Researcher: The target is Late control gene D protein (GPD) from Rhodanobacteraceae: MKLQIEGQSLRVRIGEVELASLLVGQPVVSHTRFTHDMSLSCTLRAVAGAAARFSGPAVAWTIDLPEDSLRAYAATLPSRDGLTFVLESGEGEPLELLFDVDVRDSVRHRRAK

The starting antibody Fv, numbered sequentially along each chain, is: VH: EVQLVQSGAEVKKPGSSVKVSCKASGYTFTDDFYSWVRQAPGQGLEWMGVILPGLDYTNYAQKFQGRVTITADESTSTAYMELSSLRSEDTAVYYCARHSARRRPGNIYWGQGTLVTVSS VL: NFMLTQPHSVSESPGKTVTISCTRSSGSFSDFYVQWYQQRPGSAPTTVIYESKNRPSGVPDRFSGSIDSSSNSASLTISGLKTEDEADYYCQSFYSTEAWQVFGGGTKLTVL

This is the structural model for those sequences.
Amino acid sequence: MKLQIEGQSLRVRIGEVELASLLVGQPVVSHTRFTHDMSLSCTLRAVAGAAARFSGPAVAWTIDLPEDSLRAYAATLPSRDGLTFVLESGEGEPLELLFDVDVRDSVRHRRAK
Amino acid sequence: EVQLVQSGAEVKKPGSSVKVSCKASGYTFTDDFYSWVRQAPGQGLEWMGVILPGLDYTNYAQKFQGRVTITADESTSTAYMELSSLRSEDTAVYYCARHSARRRPGNIYWGQGTLVTVSS
Amino acid sequence: NFMLTQPHSVSESPGKTVTISCTRSSGSFSDFYVQWYQQRPGSAPTTVIYESKNRPSGVPDRFSGSIDSSSNSASLTISGLKTEDEADYYCQSFYSTEAWQVFGGGTKLTVL
């Protein structure tokens, strides 16, 4: 899992093996230890329903992605496109959540039939 | 009711190929992952690869890359595993296993197994 | 890339409790589900635990799964051990650079 943050834009990028795990119901987790006393975990889950969600305390993120959106997106791979969600972040500018599968990894795993 | 019915036992010569079938019933064939797992006599379980028929997605264990081909026929709800360039060490029982990911938490269902004997 | 390590064999008396361990070499079991399969001689495997702790319909509640994050191990526990529980037991987990699914080497349970 790769995470990129730029202002109110959060991009999540995974590989094909991670996507396969996500679609089988295995959550995808990334851990980073910044210091002895500070770390971040980020858990990506496929969930029922139509809405993406961002939740959890500042050090333990949970990102819920709609299962049907993930399956529809996976059917288009390999693709340079991704999924985009706009999430309310309180009174300010909303959080733009971008999700994609690494196109190089997708081409390596998915060849023309 | 979920059932996986595999093709019958086969005897093959070294250097030939074998294609084992796994017919699924019960749930929608295209919603689930189908893994192939083999077991040599007196040995453990060894994962070979997987297909998700609805997404045209396959992934193979590195050991079998280039020798294994996993396919599916949606019209007959049947998954297939073909192993080429057979050797005596490929003698094993070959299982299909269905992972029901859309019904969380999913169960894994196993076929009855197919004995493939490679002998000269 | 990771490995799952199981003891080669365990034994216990009828009515007692046995625990079969599965240790993951890299990545945490707090992040990756473990599956447990029972295989009797001459039979196909059957699932006894899925997603680390859940029992399929028809599996007795004396079978339980657990995770110990501090030792990075998963355990299958069988209480009230019966002679019919004598089988090989395999753990399996997900995500490897060489294979999407990885099996442990298996544990032969003998009921004495």

Modeller: Every structure and outcome here comes from computational prediction, not from measurement.

Researcher: In a word or two, what is the predicted binding consequence of heavy-chain F33Y with light-chain Y33V?

Modeller: Steep decline. Heavy-chain F33 originally rests against target A20 and L23, and light-chain Y33 against target Q26 and P27. The mutant cannot be placed reliably on the target. Adding a hydroxyl beside a nonpolar patch or removing a broad ring could each be responsible.

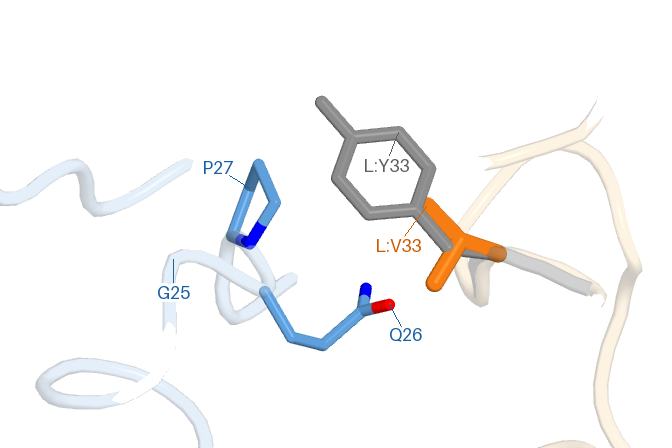
Light-chain Y33V overlaid on the earlier pose near target Q26 and P27, with the old side chain gray, the new one orange and the target blue. The close-ups each come from a single predicted structure, whose polar contacts are dashed; only those that persist from model to model count as bonds in the text.

Researcher: Would heavy-chain Y57K with light-chain Y33H, Y95I and S96M help or hurt the interaction?

Modeller: Hurt badly, in the prediction, leaving no dependable pose. Light-chain Y95 and S96 only graze the target beforehand, so the likelier costs are the tyrosines lost from target A20 and from target Q26 and P27.

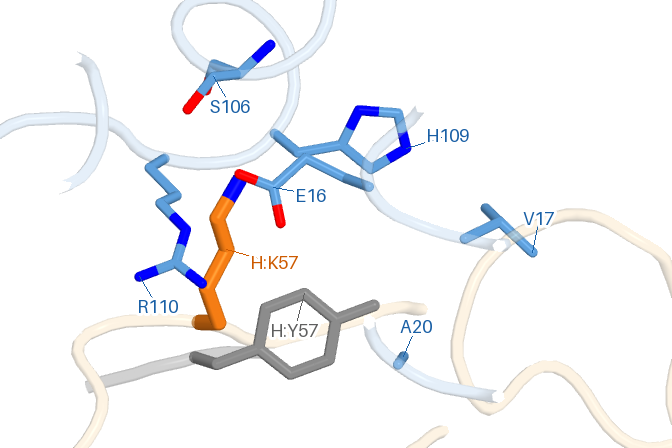
Heavy-chain Y57K overlaid on the earlier pose near target A20 and H109.

Researcher: Do heavy-chain L55I and A101V reduce affinity?

Modeller: No, they raise predicted affinity, and this becomes the working design. Heavy-chain I55 keeps target A74 and the backbone hydrogen bond to target R110, while trading target A75 for L23. Heavy-chain V101 only brushes target V24, where alanine packed. Heavy-chain L52 gains target A20, but heavy-chain F33 loses target A20 and L23, and heavy-chain H99 loses target V24. Isoleucine's branching may suit this nonpolar surface, though neither mutation is tested alone.

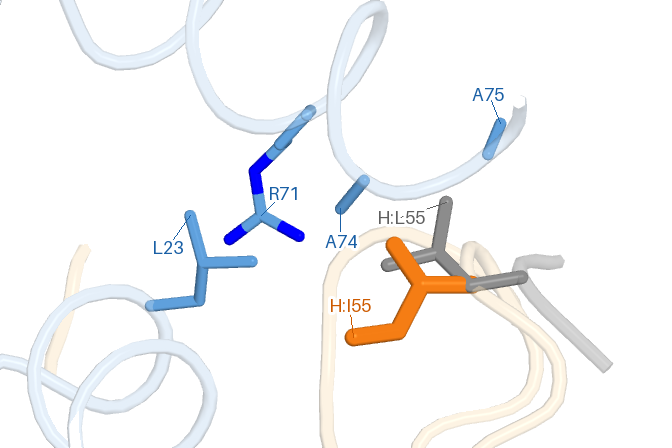
Heavy-chain L55I beside target L23, A74 and A75.

Researcher: I'm curious whether heavy-chain Y57F with light-chain W100V holds the target more firmly than the working design does.

Modeller: No, less firmly, as modelled. Heavy-chain F57 keeps target A20 and H109 and adds E16 and V17. However, light-chain V100 loses tryptophan's packing against target A20 and V24 and its hydrogen bond to target S21. Valine is short and has no side-chain donor, which probably outweighs the added packing.

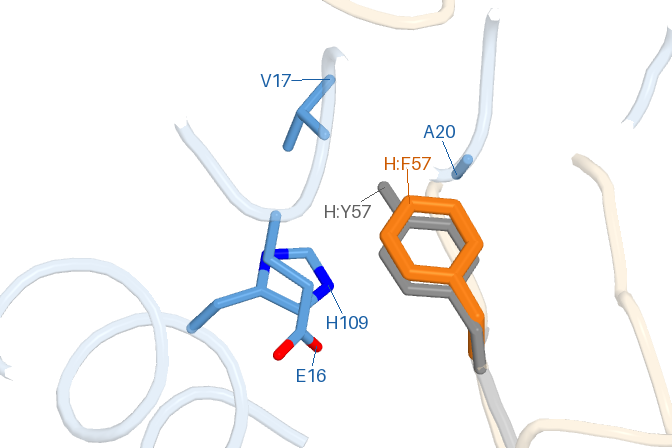
Heavy-chain Y57F among target E16, V17, A20 and H109.

Researcher: Briefly describe the expected binding effect of heavy-chain Y57F and T58I with light-chain Y33F and W100I.

Modeller: Large decline. No trustworthy complex emerges. Both phenylalanines preserve rings, and heavy-chain T58 has no stable contact to lose, so I suspect the missing light-chain tryptophan most.

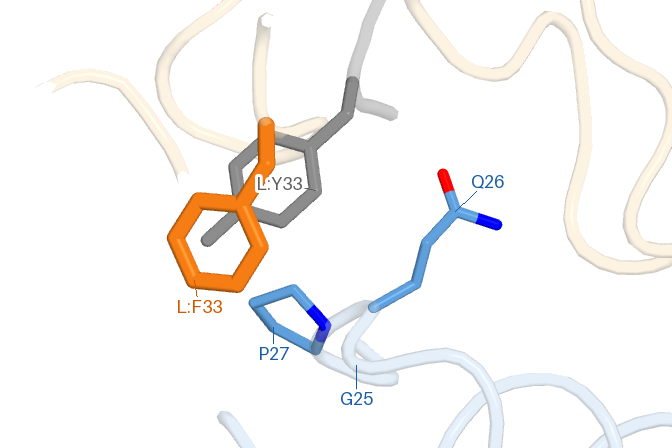
Light-chain Y33F beside target G25, Q26 and P27.

Researcher: Would heavy-chain R104S with light-chain F32Q, Y33F and W100V help or hurt?

Modeller: Hurt greatly, by the prediction. Light-chain F33 keeps tyrosine's contacts, light-chain position 32 stays marginal, and heavy-chain position 104 stays unengaged. Light-chain V100 again lets go of the target, and heavy-chain D56 loses its salt bridge to target K113. Light-chain E98 and A99 pick up nearby contacts, apparently too little to replace the indole.

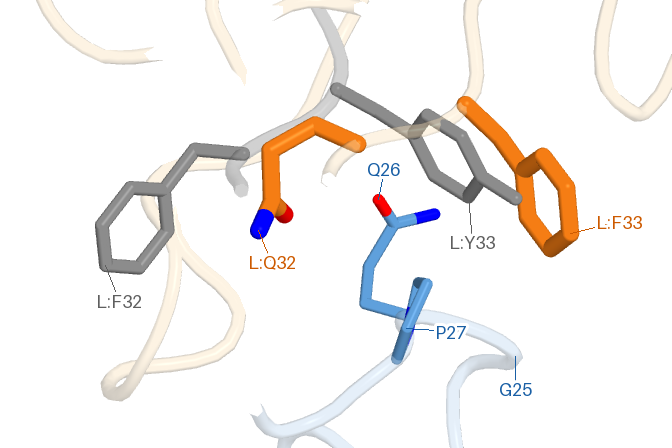
Light-chain Y33F and F32Q near target G25, Q26 and P27.

Researcher: Do heavy-chain D56W and light-chain D31T reduce affinity?

Modeller: Yes, predicted affinity falls sharply, and the pose is uncertain. In the working design, heavy-chain D56 pairs with target K113, while light-chain D31 hydrogen-bonds to target H31 and lies against target V29. Both charges disappear, and tryptophan may also be too bulky.

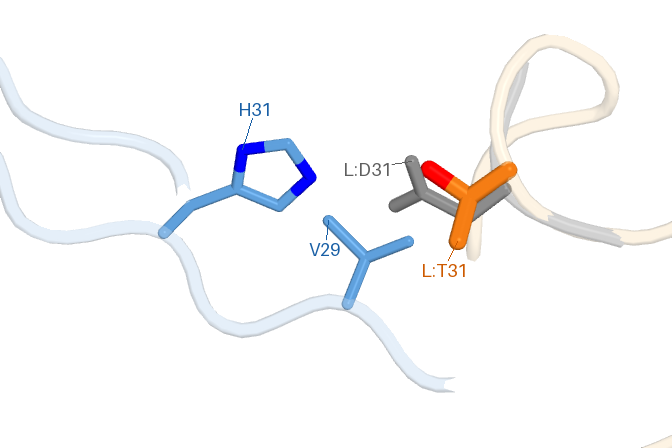
Light-chain D31T overlaid on the earlier pose near target V29 and H31.

Researcher: Is the target bound more firmly with heavy-chain D31Q, Y57G and R102K plus light-chain D31N?

Modeller: No, far less firmly in the model, with no reliable placement. Glycine removes the ring against target A20 and H109, lysine may alter the salt bridge to target E67, and asparagine removes the charge beside target H31. Their effects cannot be separated.

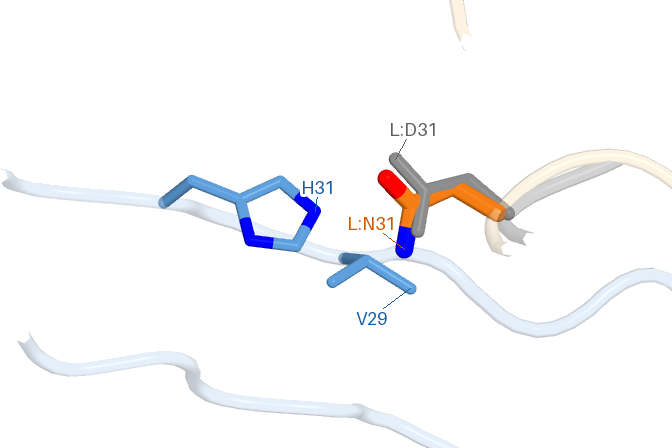
Light-chain D31N overlaid on the earlier pose near target V29 and H31.

Researcher: Sum up the computed binding effect of light-chain F32L and T97M.

Modeller: Large decline. Locally, contact grows a little: light-chain L32 settles against target Q26, and light-chain M97 skims target V17. That doesn't explain the drop. The cost may be indirect, since light-chain D31 loses target H31 and heavy-chain D56 loses its salt bridge.

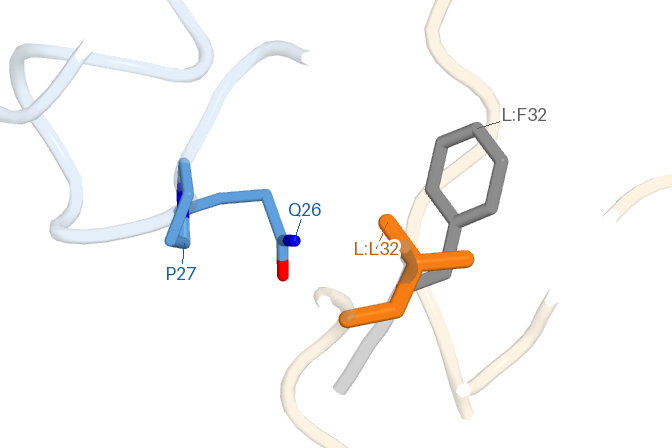
Light-chain F32L beside target Q26 and P27.

Researcher: Would heavy-chain D56S with light-chain F94Y help or hurt?

Modeller: Neither, really, in the prediction, so the working design stands. Serine gives up the salt bridge and backbone bond to target K113, while light-chain Y94 still meets target Q26. Heavy-chain T58 gains a backbone hydrogen bond to target H109, which may compensate. The salt bridge seems dispensable here.

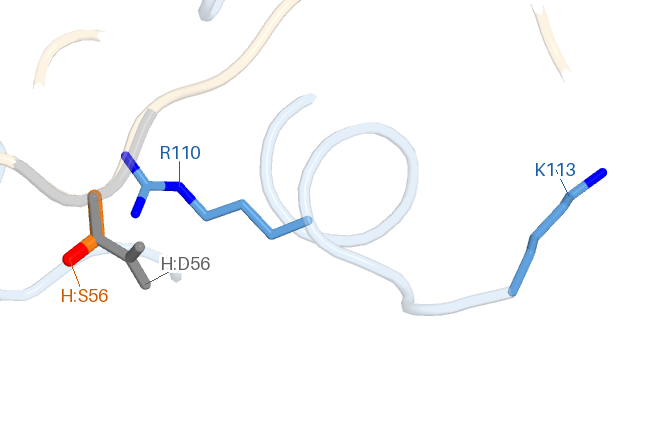
Heavy-chain D56S near target R110 and K113.

Researcher: Do heavy-chain D31S and F33T lower affinity?

Modeller: No, predicted affinity stays about level, and neither is kept. Heavy-chain S31 turns a glancing contact with target R71 into a backbone hydrogen bond. Heavy-chain T33 meets target V24 as phenylalanine did, suggesting that this contact needs no ring.

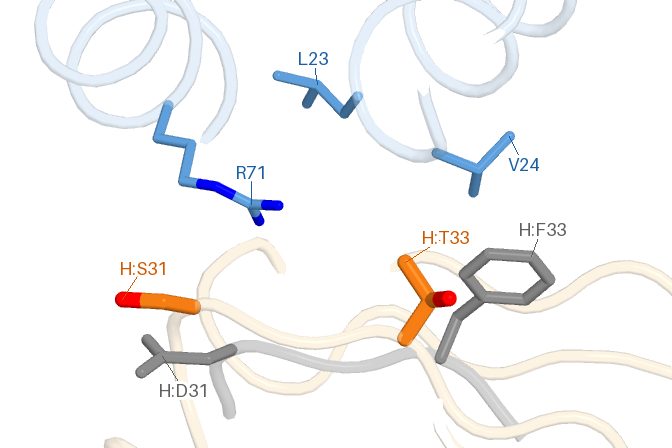
Heavy-chain F33T and D31S near target L23, V24 and R71.

Researcher: I wonder whether heavy-chain F33L with light-chain T97F gives a firmer hold.

Modeller: No, a much weaker one is predicted, without a credible pose. Heavy-chain position 33, against target V24, has just tolerated threonine, so ring loss alone is an unlikely cause. Light-chain T97 makes no lasting contact, and a bulky phenylalanine there might crowd the helix around target V17.

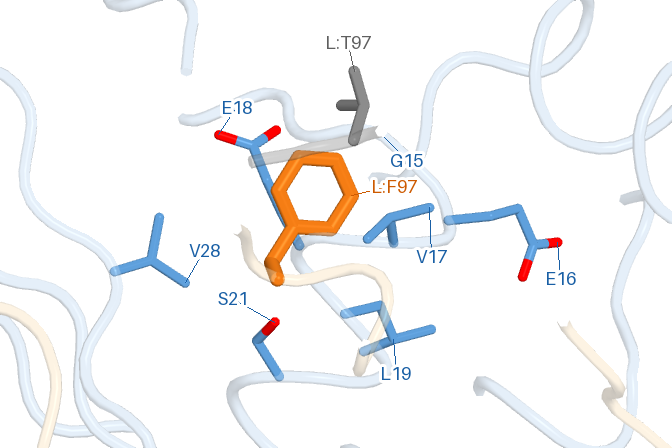
Light-chain T97F overlaid on the earlier pose near target V17, E18 and S21.

Researcher: In brief, what is expected for binding with heavy-chain R102W and light-chain Y33S?

Modeller: Severe decline. The binding geometry is unresolved. Tryptophan cannot reproduce arginine's salt bridge to target E67, and serine is probably too small to cover target G25, Q26 and P27 as tyrosine does.

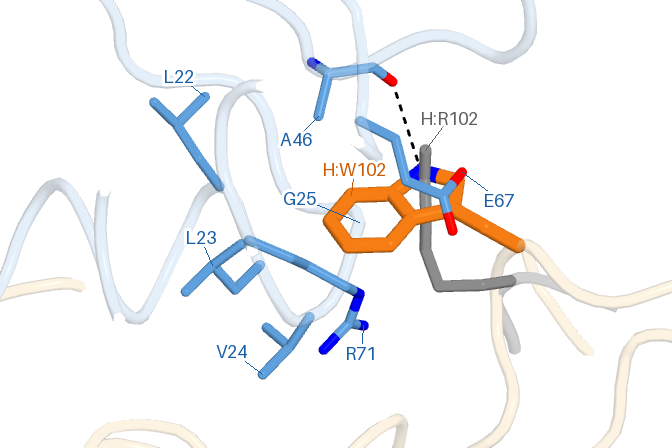
Heavy-chain R102W near target G25, E67 and R71.

Researcher: Would heavy-chain D31L, Y57F and H99Q with light-chain Y33F help or hurt?

Modeller: Help, according to the prediction, and all four enter the working design. Heavy-chain L31 packs against target R71, which aspartate only grazed, and adds a backbone hydrogen bond. Heavy-chain F57 adds target E16 and V17, and heavy-chain Q99 reaches target V24. Light-chain F33 loses target G25 but keeps Q26 and P27. Heavy-chain F33 also regains target A20 and L23, while heavy-chain R102 loses its salt bridge. Broader packing plausibly explains the gain, but no single mutation can claim it.

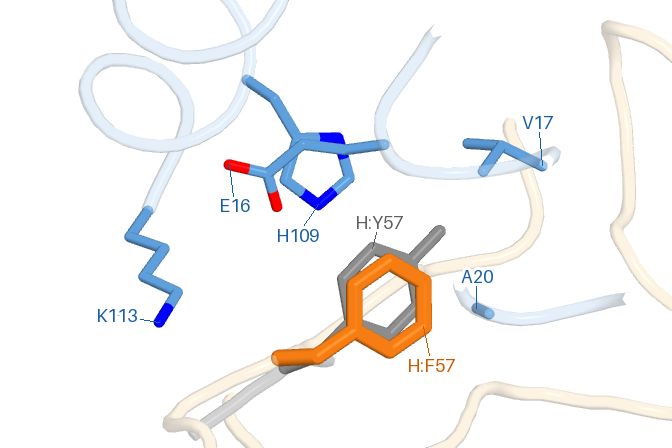
Heavy-chain Y57F beside target E16, V17, A20 and H109.

Researcher: Do light-chain F29I and F32Q reduce affinity?

Modeller: Yes, modelled affinity drops. Light-chain Q32 hydrogen-bonds to the backbone of target P27, whereas phenylalanine only brushed target Q26. But light-chain D31 loses its backbone bond to target Q26, and heavy-chain L31 its packing against target R71. Light-chain position 29 has no persistent contact either way, so the two rings may help shape their loop.

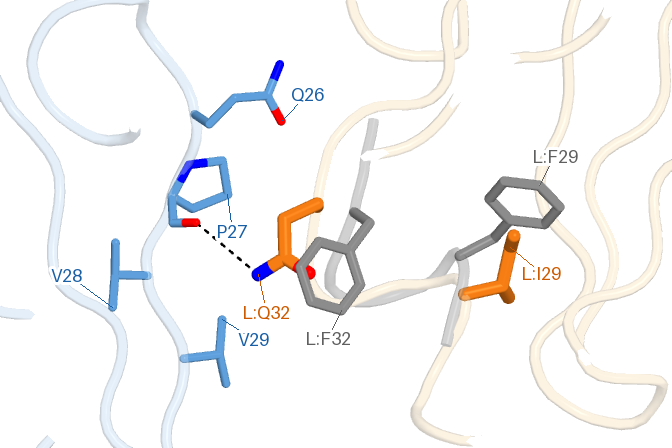
Light-chain F32Q and F29I near target Q26, P27 and V29.

Researcher: Does heavy-chain T58I with light-chain F32N, F33Y and W100V leave the target more firmly bound?

Modeller: No, far less firmly, as computed. Heavy-chain I58 loses threonine's backbone bond to target H109 and packing against target K113. Light-chain N32 makes no stable contact, and light-chain Y33 packs as before but lacks the backbone bond to target Q26. Light-chain V100 again abandons target A20, S21 and V24, probably a substantial part of the loss.

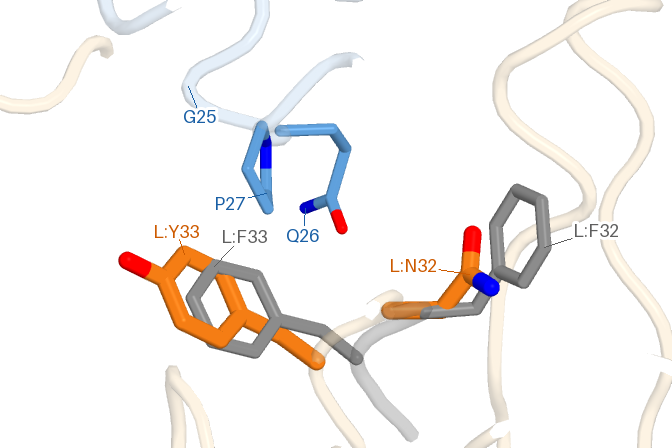
Light-chain F33Y and F32N beside target G25, Q26 and P27.

Researcher: Which design is best overall?

Modeller: The one carrying heavy-chain D31L, L55I, Y57F, H99Q and A101V with light-chain Y33F. It has a confidently modelled interface and is predicted to bind far better than the start: VH: EVQLVQSGAEVKKPGSSVKVSCKASGYTFTLDFYSWVRQAPGQGLEWMGVILPGIDFTNYAQKFQGRVTITADESTSTAYMELSSLRSEDTAVYYCARQSVRRRPGNIYWGQGTLVTVSS VL: NFMLTQPHSVSESPGKTVTISCTRSSGSFSDFFVQWYQQRPGSAPTTVIYESKNRPSGVPDRFSGSIDSSSNSASLTISGLKTEDEADYYCQSFYSTEAWQVFGGGTKLTVL

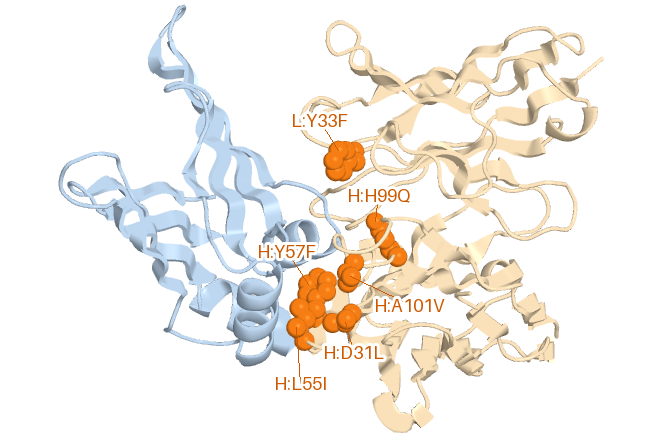
The final complex, with the target pale blue, the binder pale orange and side chains that differ from the start as orange spheres.

Researcher: What does this target want from a binder?

Modeller: The predictions favor broad, mostly nonpolar cover of the target helix from E16 to V24. That means tryptophan at light-chain 100, which also hydrogen-bonds to target S21, and phenylalanine at heavy-chain 57. Heavy-chain F33 contributes too, although threonine is tolerated in one mutant. Around target Q26, P27 and H31, they favor phenylalanine or tyrosine at light-chain 33 and aspartate at light-chain 31. Heavy-chain L31 and I55 add aliphatic packing along target R71, A74 and A75, while individual salt bridges seem less essential.

They argue against shrinking light-chain W100, putting small or polar residues at light-chain 33 or heavy-chain 57, enlarging light-chain T97, or replacing light-chain D31, light-chain F32 or heavy-chain R102. Because every mutant combines mutations, each of these preferences is an inference.